How can a small helical protein grip a surface that mixes charged side chains, aromatic rings and exposed backbone? Each calls for different chemistry, and any polar group buried along the way must be repaid for the water it loses. That was the problem posed by our target, a flavin reductase like domain-containing protein from Pseudomonadota. Every structure and every effect on binding described here came from computation, and none from experiment.

The target sequence: MMDQREFRTTLGHFPTGVAVVTTHDADSGPVGVTVSSFNAVSLEPALVLFSIGKTSPCHRSFDAAEGIAIHVLGHDQHELSTRFARGGTEKWAGLDYVRGKSGSPLLSDALAIFECRPYARYDGGDHTIFVVEVQSLRARDGEPLVFCRGSYRALAETAVC

The starting minibinder, 63 residues long: GMTIDEQIDKLYEEAKEINPKANEDDFKFYLYMAVFTLDDLDKSHEEKLYELIDYAKDWLKLQ

The two are predicted to dock like this:
Amino acid sequence: MMDQREFRTTLGHFPTGVAVVTTHDADSGPVGVTVSSFNAVSLEPALVLFSIGKTSPCHRSFDAAEGIAIHVLGHDQHELSTRFARGGTEKWAGLDYVRGKSGSPLLSDALAIFECRPYARYDGGDHTIFVVEVQSLRARDGEPLVFCRGSYRALAETAVC
Amino acid sequence: GMTIDEQIDKLYEEAKEINPKANEDDFKFYLYMAVFTLDDLDKSHEEKLYELIDYAKDWLKLQ
């Protein structure tokens, strides 16, 4: 019998980057959520994925989205990460953003930004897996934000071997 | 009653009393990421608030 708390703690040993995914909802305006589930899928077509909990308040907006932006966060953006992990509508208060070609809000200071459109959706148990096709991308210099064992981390300097 | 945000704030203050070095952003992010599994349709709001207590305890053990 699987202990869900032990499963979650054990998963936490796998370090992840941190991303904020955004879309525009015709009724509610800007929508965004922090995920640790961003990953590569394909080079041709250019595909990436992330997952959203089926009961998340933002799930409906991503399920209906025509454009999606994915923001890989830099190591100095942990406050933005926590901001977009919260519930409610206060995430966007006082935050400057522009809308990209896909219509999605862009958080311009992110380490990397992927502007995407929907490609496919798959059932992932209590999550929906969203596969999206990358339409444009950019990145800046900087170090990534990492999360592991309950803490935000920065990458160490490259090991000398 | 109490919202998820309010419960997480309360639990952070309690965690800080146990471990004065508890980092607020680390703690809150860990608990917010658990929120997706607490939105299970079979659990009441009160049950979800109660389970956050267990996740806060798990976080403290990682420290």

The binder initially met the target with its second and third helices. From helix 2, F29 lay against target T34, A85, F147 and Y152, while D26 hydrogen-bonded to target S151 and Y152. From helix 3, D58 paired with target R5. Each variant was built on the best design so far and compared with it.

## Variant 1: F36Q

The first edit, F36Q in helix 2, was computed to be strongly favorable. The phenylalanine had rested against target V33 and S56, whereas glutamine hydrogen-bonded to the backbone of target T34 and A85. An amide can satisfy exposed peptide groups as a phenyl ring cannot, which probably explains the gain. Nearby, binder Y32 picked up target T82, and binder D40 reached target H127. F36Q was carried forward.

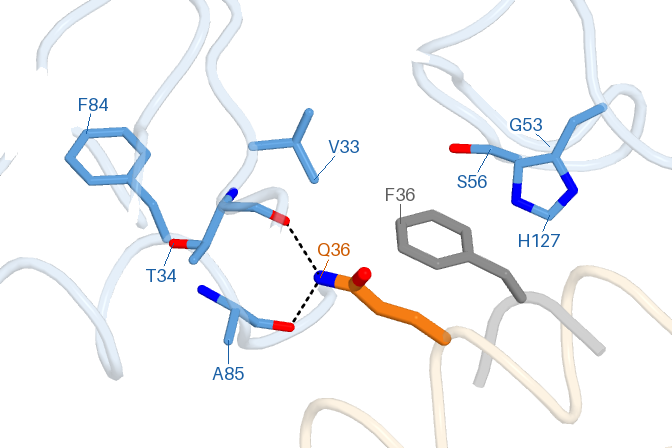
F36Q is shown with the old side chain in gray, the new one in orange, and target residues including V33, T34, S56 and A85 in blue. These views use one predicted model apiece and draw its polar contacts as dashes; the text counts only contacts that most of the models share.

## Variant 2: D40A

D40A, a turn further along the helix, was computed to be favorable and was also kept. The aspartate's hydrogen bond to target H127 disappeared, and alanine made a backbone hydrogen bond to target T55. Notice that giving up a side-chain bond can pay. A small, neutral residue may have fitted more easily here, close to the acidic target D126.

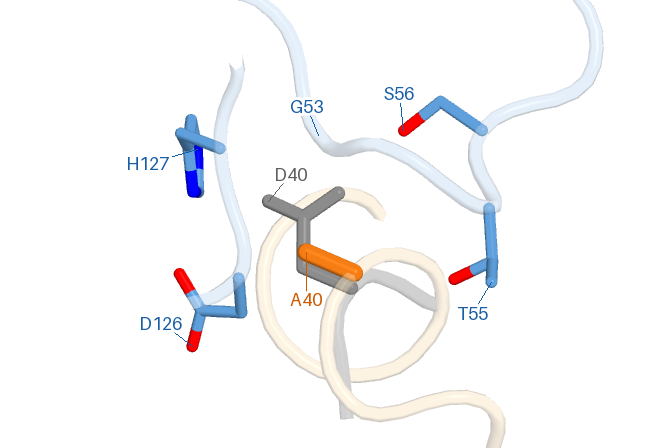
D40A is shown beside target T55, D126 and H127.

## Variant 3: A40E

Placing a longer acid there, A40E, was computed to be strongly unfavorable. Glutamate pressed against target G53, D126 and H127, and the backbone bond to T55 was gone. Binder Q36 also lost its bond to target T34. Crowding, perhaps compounded by repulsion from D126, seems to have disturbed this end of the helix. Alanine stayed.

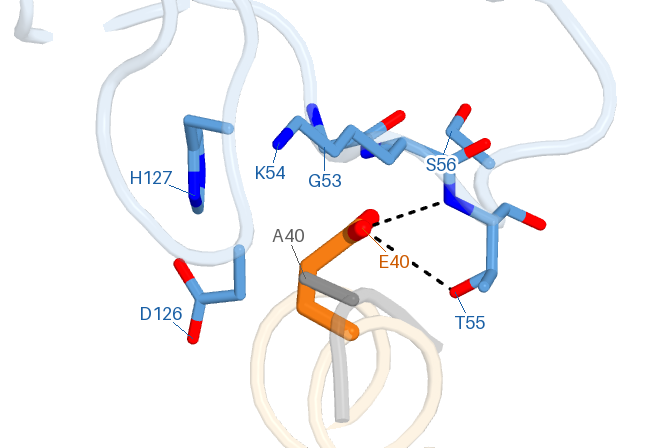
A40E is shown among target G53, T55, D126 and H127.

## Variant 4: V35A

For V35A in helix 2, the computed effect was neutral. Neither valine nor alanine made lasting contact with the target, so trimming the side chain presumably took nothing from the interface. The edit was not kept.

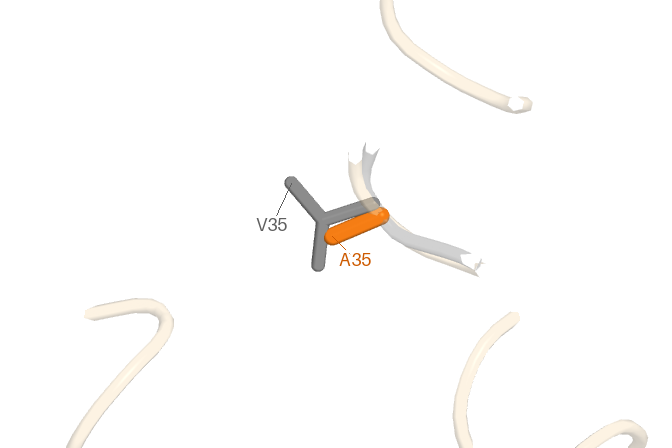
V35A is shown with no target residue near enough to be drawn.

## Variant 5: D25A and T37D

Two helix 2 edits, D25A and T37D, were together computed to be favorable. At binder position 25, alanine gave up a hydrogen bond to target H78 but still touched Y152. At position 37, a threonine that had only grazed target R8 became an aspartate that formed a salt bridge with it. The new charge pair is an appealing explanation, although neither edit was tested alone. Both entered the best design so far.

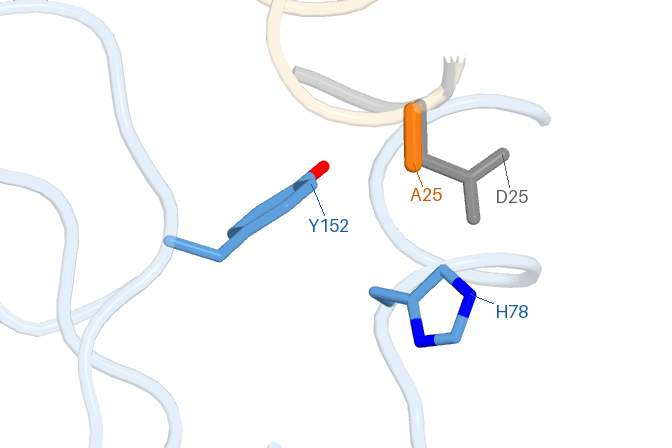
D25A is shown with target H78 and Y152.

## Variant 6: A40I

A40I was computed to be unfavorable and was set aside. Like glutamate, isoleucine contacted target G53, D126 and H127 at the expense of the backbone bond to T55. Binder Q36 and M33 both lost their hold on target T34. Because isoleucine carries no charge, this pointed to bulk as a problem in its own right.

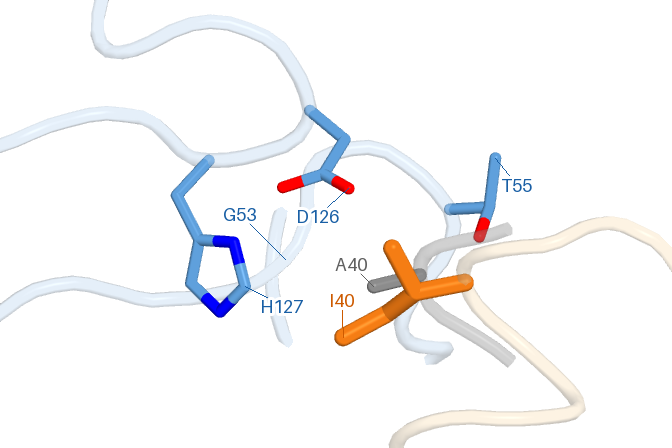
Target G53, T55, D126 and H127 surround the A40I edit.

## Variant 7: D26M

Near the start of helix 2, D26M was computed to be unfavorable. Aspartate had hydrogen-bonded to target S151 and to the backbone of Y152. Methionine lay against the same residues without making either bond, and binder A25 and A40 lost contacts too. Nonpolar contact was apparently a poor substitute for those hydrogen bonds, and D26 remained.

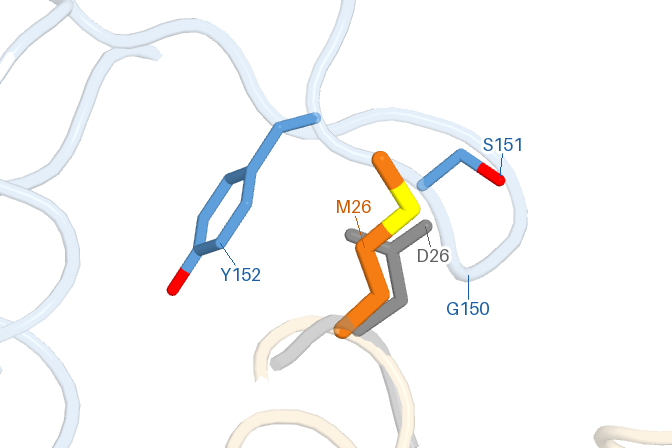
D26M is shown against target G150, S151 and Y152.

## Variant 8: D42Y

In the loop after helix 2, D42Y gave an unfavorable computed result and was dropped. Aspartate and tyrosine both leaned on target T55, so the contacts did not explain the difference.

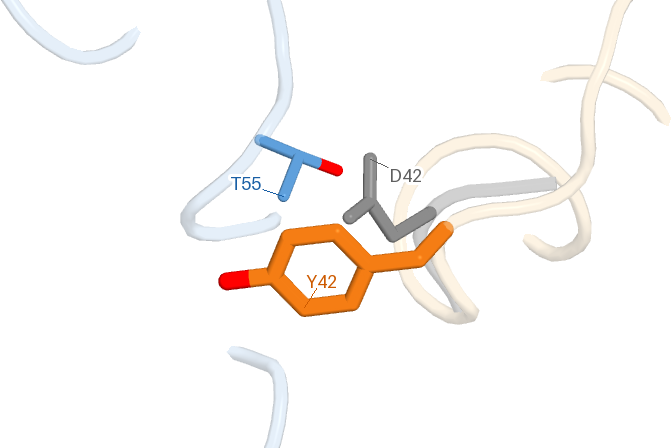
D42Y is shown next to target T55.

## Variant 9: D37E

Lengthening an acid in helix 2, D37E, was computed to make little difference. Glutamate preserved the salt bridge with target R8 and added some packing against it. The flexible arginine could apparently accommodate a carboxylate at either reach. The best design so far retained D37.

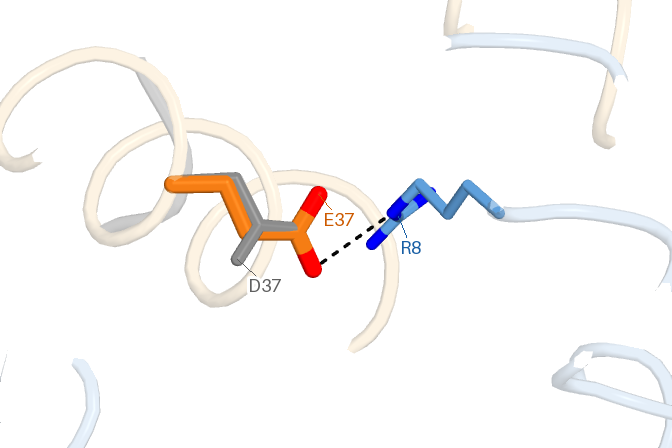
D37E is shown with target R8.

## Variant 10: Y55F and D58P

In helix 3, the pair Y55F and D58P was computed to be highly unfavorable. Phenylalanine maintained the tyrosine's contacts with target R5 and R8, but proline lost the aspartate's salt bridge to R5. Binder W59 also came away from target G150, and binder Y30 lost its backbone bond to R8. Proline lacks the amide hydrogen that a helix relies on, making it the likelier culprit, though the edits were not separated. Neither was kept.

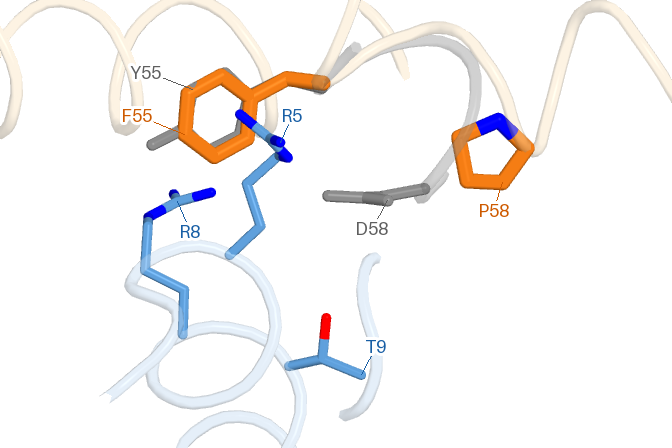
Y55F and D58P are shown alongside target R5, R8 and T9.

## Variant 11: D42G

Removing a loop side chain with D42G was computed to be neutral. Where aspartate had rested on target T55, glycine scarcely reached it. That contact therefore seemed to be worth little, even though the position had not tolerated tyrosine as well. D42 was retained.

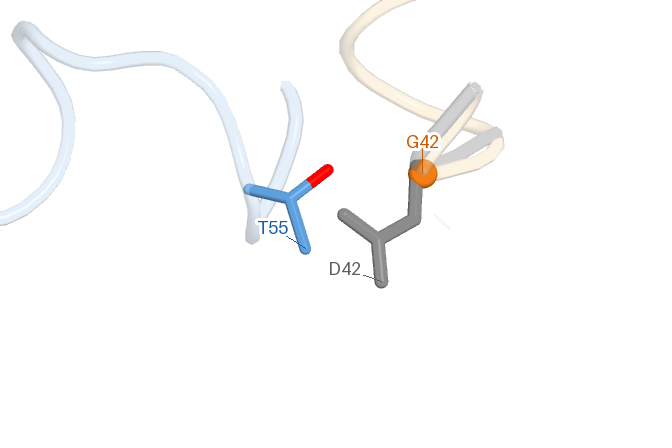
Target T55 is drawn beside the D42G edit.

## Variant 12: D26Y and D58Q

Combining D26Y with D58Q was computed to be strongly unfavorable, and both were discarded. Tyrosine, like methionine, touched target S151 and Y152 without the aspartate's hydrogen bonds. In helix 3, glutamine lost the salt bridge to target R5 and only brushed T9. Binder E51 and D54 paired with R5 instead, but that did not rescue the variant. With two polar sites changed at once, the cost could not be divided between them.

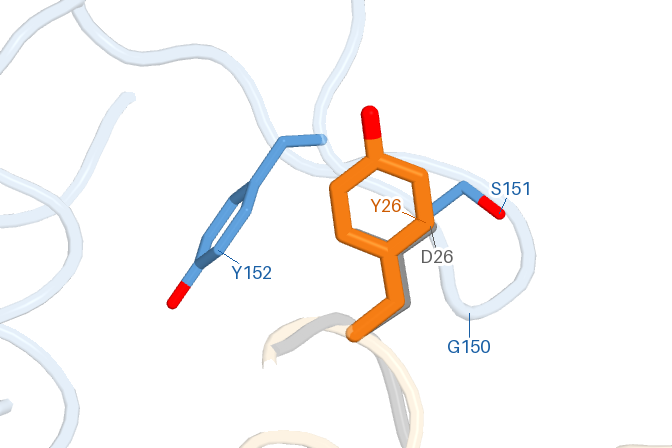
D26Y is shown facing target G150, S151 and Y152.

## Variant 13: D26N and D42G

With D26N and D42G together, the computed outcome was essentially unchanged. Asparagine reproduced the aspartate's hydrogen bonds to target S151 and the Y152 backbone, while glycine again loosened the contact with target T55. Recall that D42G alone had been neutral. Binder position 26 thus appeared to depend on hydrogen bonding more than on negative charge. Neither edit was adopted.

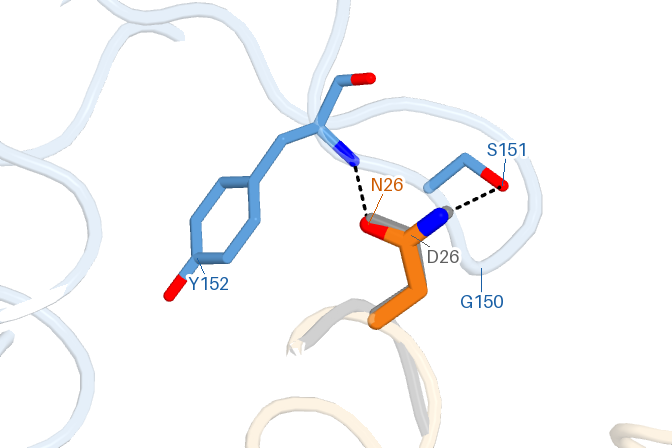
D26N is shown near target G150, S151 and Y152.

## Variant 14: F29Y

Adding a hydroxyl in helix 2, F29Y, was computed to be neither favorable nor unfavorable. The ring stayed against target F147 and Y152 while exchanging T34, S81 and A85 for V18. Elsewhere, binder A25 gained target H78, and binder Y30 lost a hydrogen bond to target R8. Preserving the aromatic cluster may have been enough to break even. F29 stayed.

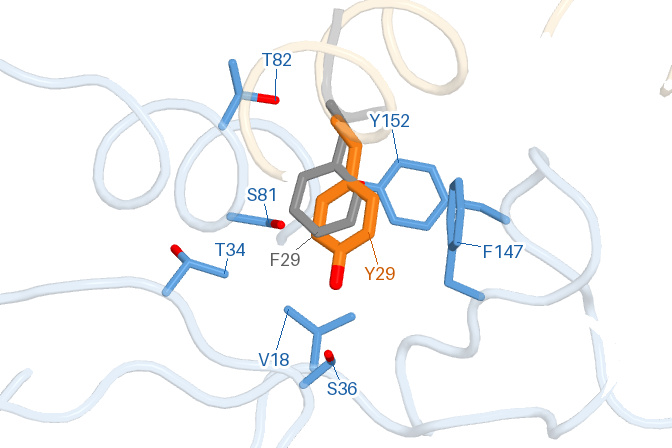
F29Y is shown among target V18, T34, S81, F147 and Y152.

## Variant 15: A40H

The computed effect of A40H was unfavorable. Histidine contacted target G53 and hydrogen-bonded to H127, but alanine's backbone bond to target T55 was lost, as was the contact of binder D42 with that threonine. Aspartate, glutamate, isoleucine and histidine had now all fared worse than alanine, suggesting that a small side chain let the helix settle against T55. Alanine was retained.

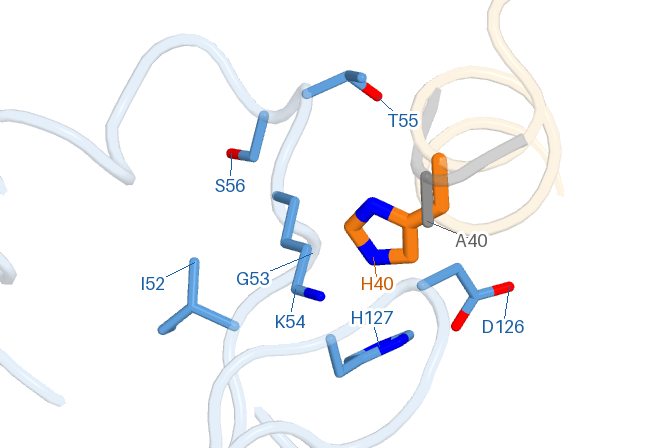
A40H is shown with target G53, T55, D126 and H127.

## Variant 16: F29L and Q36S

Shrinking two helix 2 residues, through F29L and Q36S, was computed to be very unfavorable. Leucine still touched target F147 and Y152 but no longer reached T34, S81 or A85. Serine, probably too short to replace glutamine's bonds to the target backbone, made no stable contact. Both positions had thus let go of target T34 and A85, and either loss could have mattered. The pair was not kept.

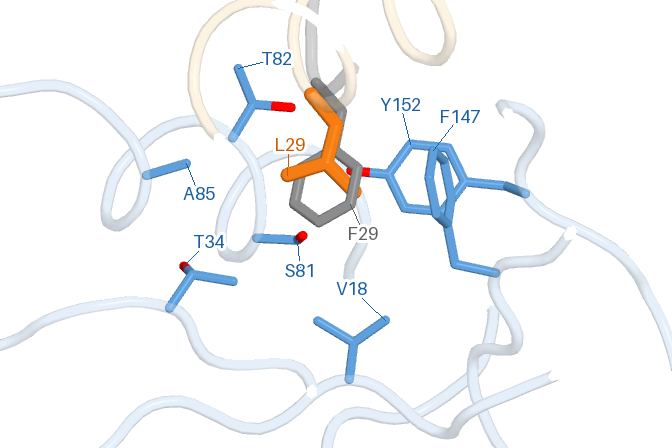
F29L is shown amid target T34, S81, A85, F147 and Y152.

## Variant 17: L41F and L62H

L41F in helix 2 and L62H in helix 3 were jointly computed to be strongly unfavorable, and neither was carried forward. Phenylalanine kept the leucine's contact with target Q4 and added D126. Histidine lay against target T9, whereas the leucine it replaced had rested on R149. Crowding near D126 or the lost R149 contact might have outweighed a new salt bridge from binder D54 to target R5, but the cause remained unresolved.

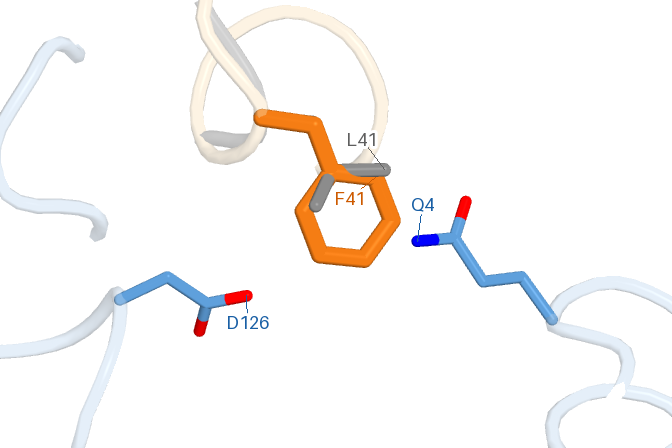
L41F is shown with target Q4 and D126.

## The resulting design

The overall best design was variant 5, which carried D25A, F36Q, T37D and D40A and was computed to be far more favorable than the start.

Its sequence: GMTIDEQIDKLYEEAKEINPKANEADFKFYLYMAVQDLDALDKSHEEKLYELIDYAKDWLKLQ

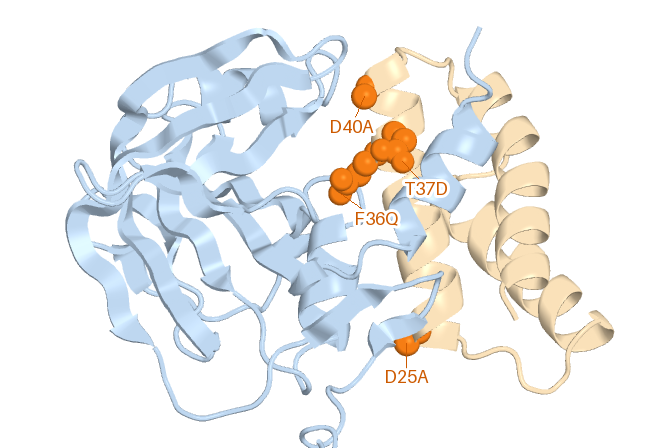
The whole final complex is shown with the target in pale blue, the binder in pale orange, and the side chains changed by D25A, F36Q, T37D and D40A as orange spheres.

So what did this target want from a binder? Along helix 2, the predictions favored glutamine at position 36 to reach the backbone of target T34 and A85, and an aromatic ring at 29 against target F147 and Y152. They favored aspartate or asparagine at 26 for target S151 and Y152, and a residue as small as alanine at 40, beside target T55. An acid of either length at binder position 37 suited target R8, although its benefit was seen only together with alanine at 25.

On helix 3, the preferred designs kept D58 against target R5 and L62 against target R149, with the evidence again coming from paired edits. The predictions argued against bulk at binder position 40, tyrosine at 42, side chains that gave up the hydrogen bonds at 26 or 36 and, probably, proline within helix 3.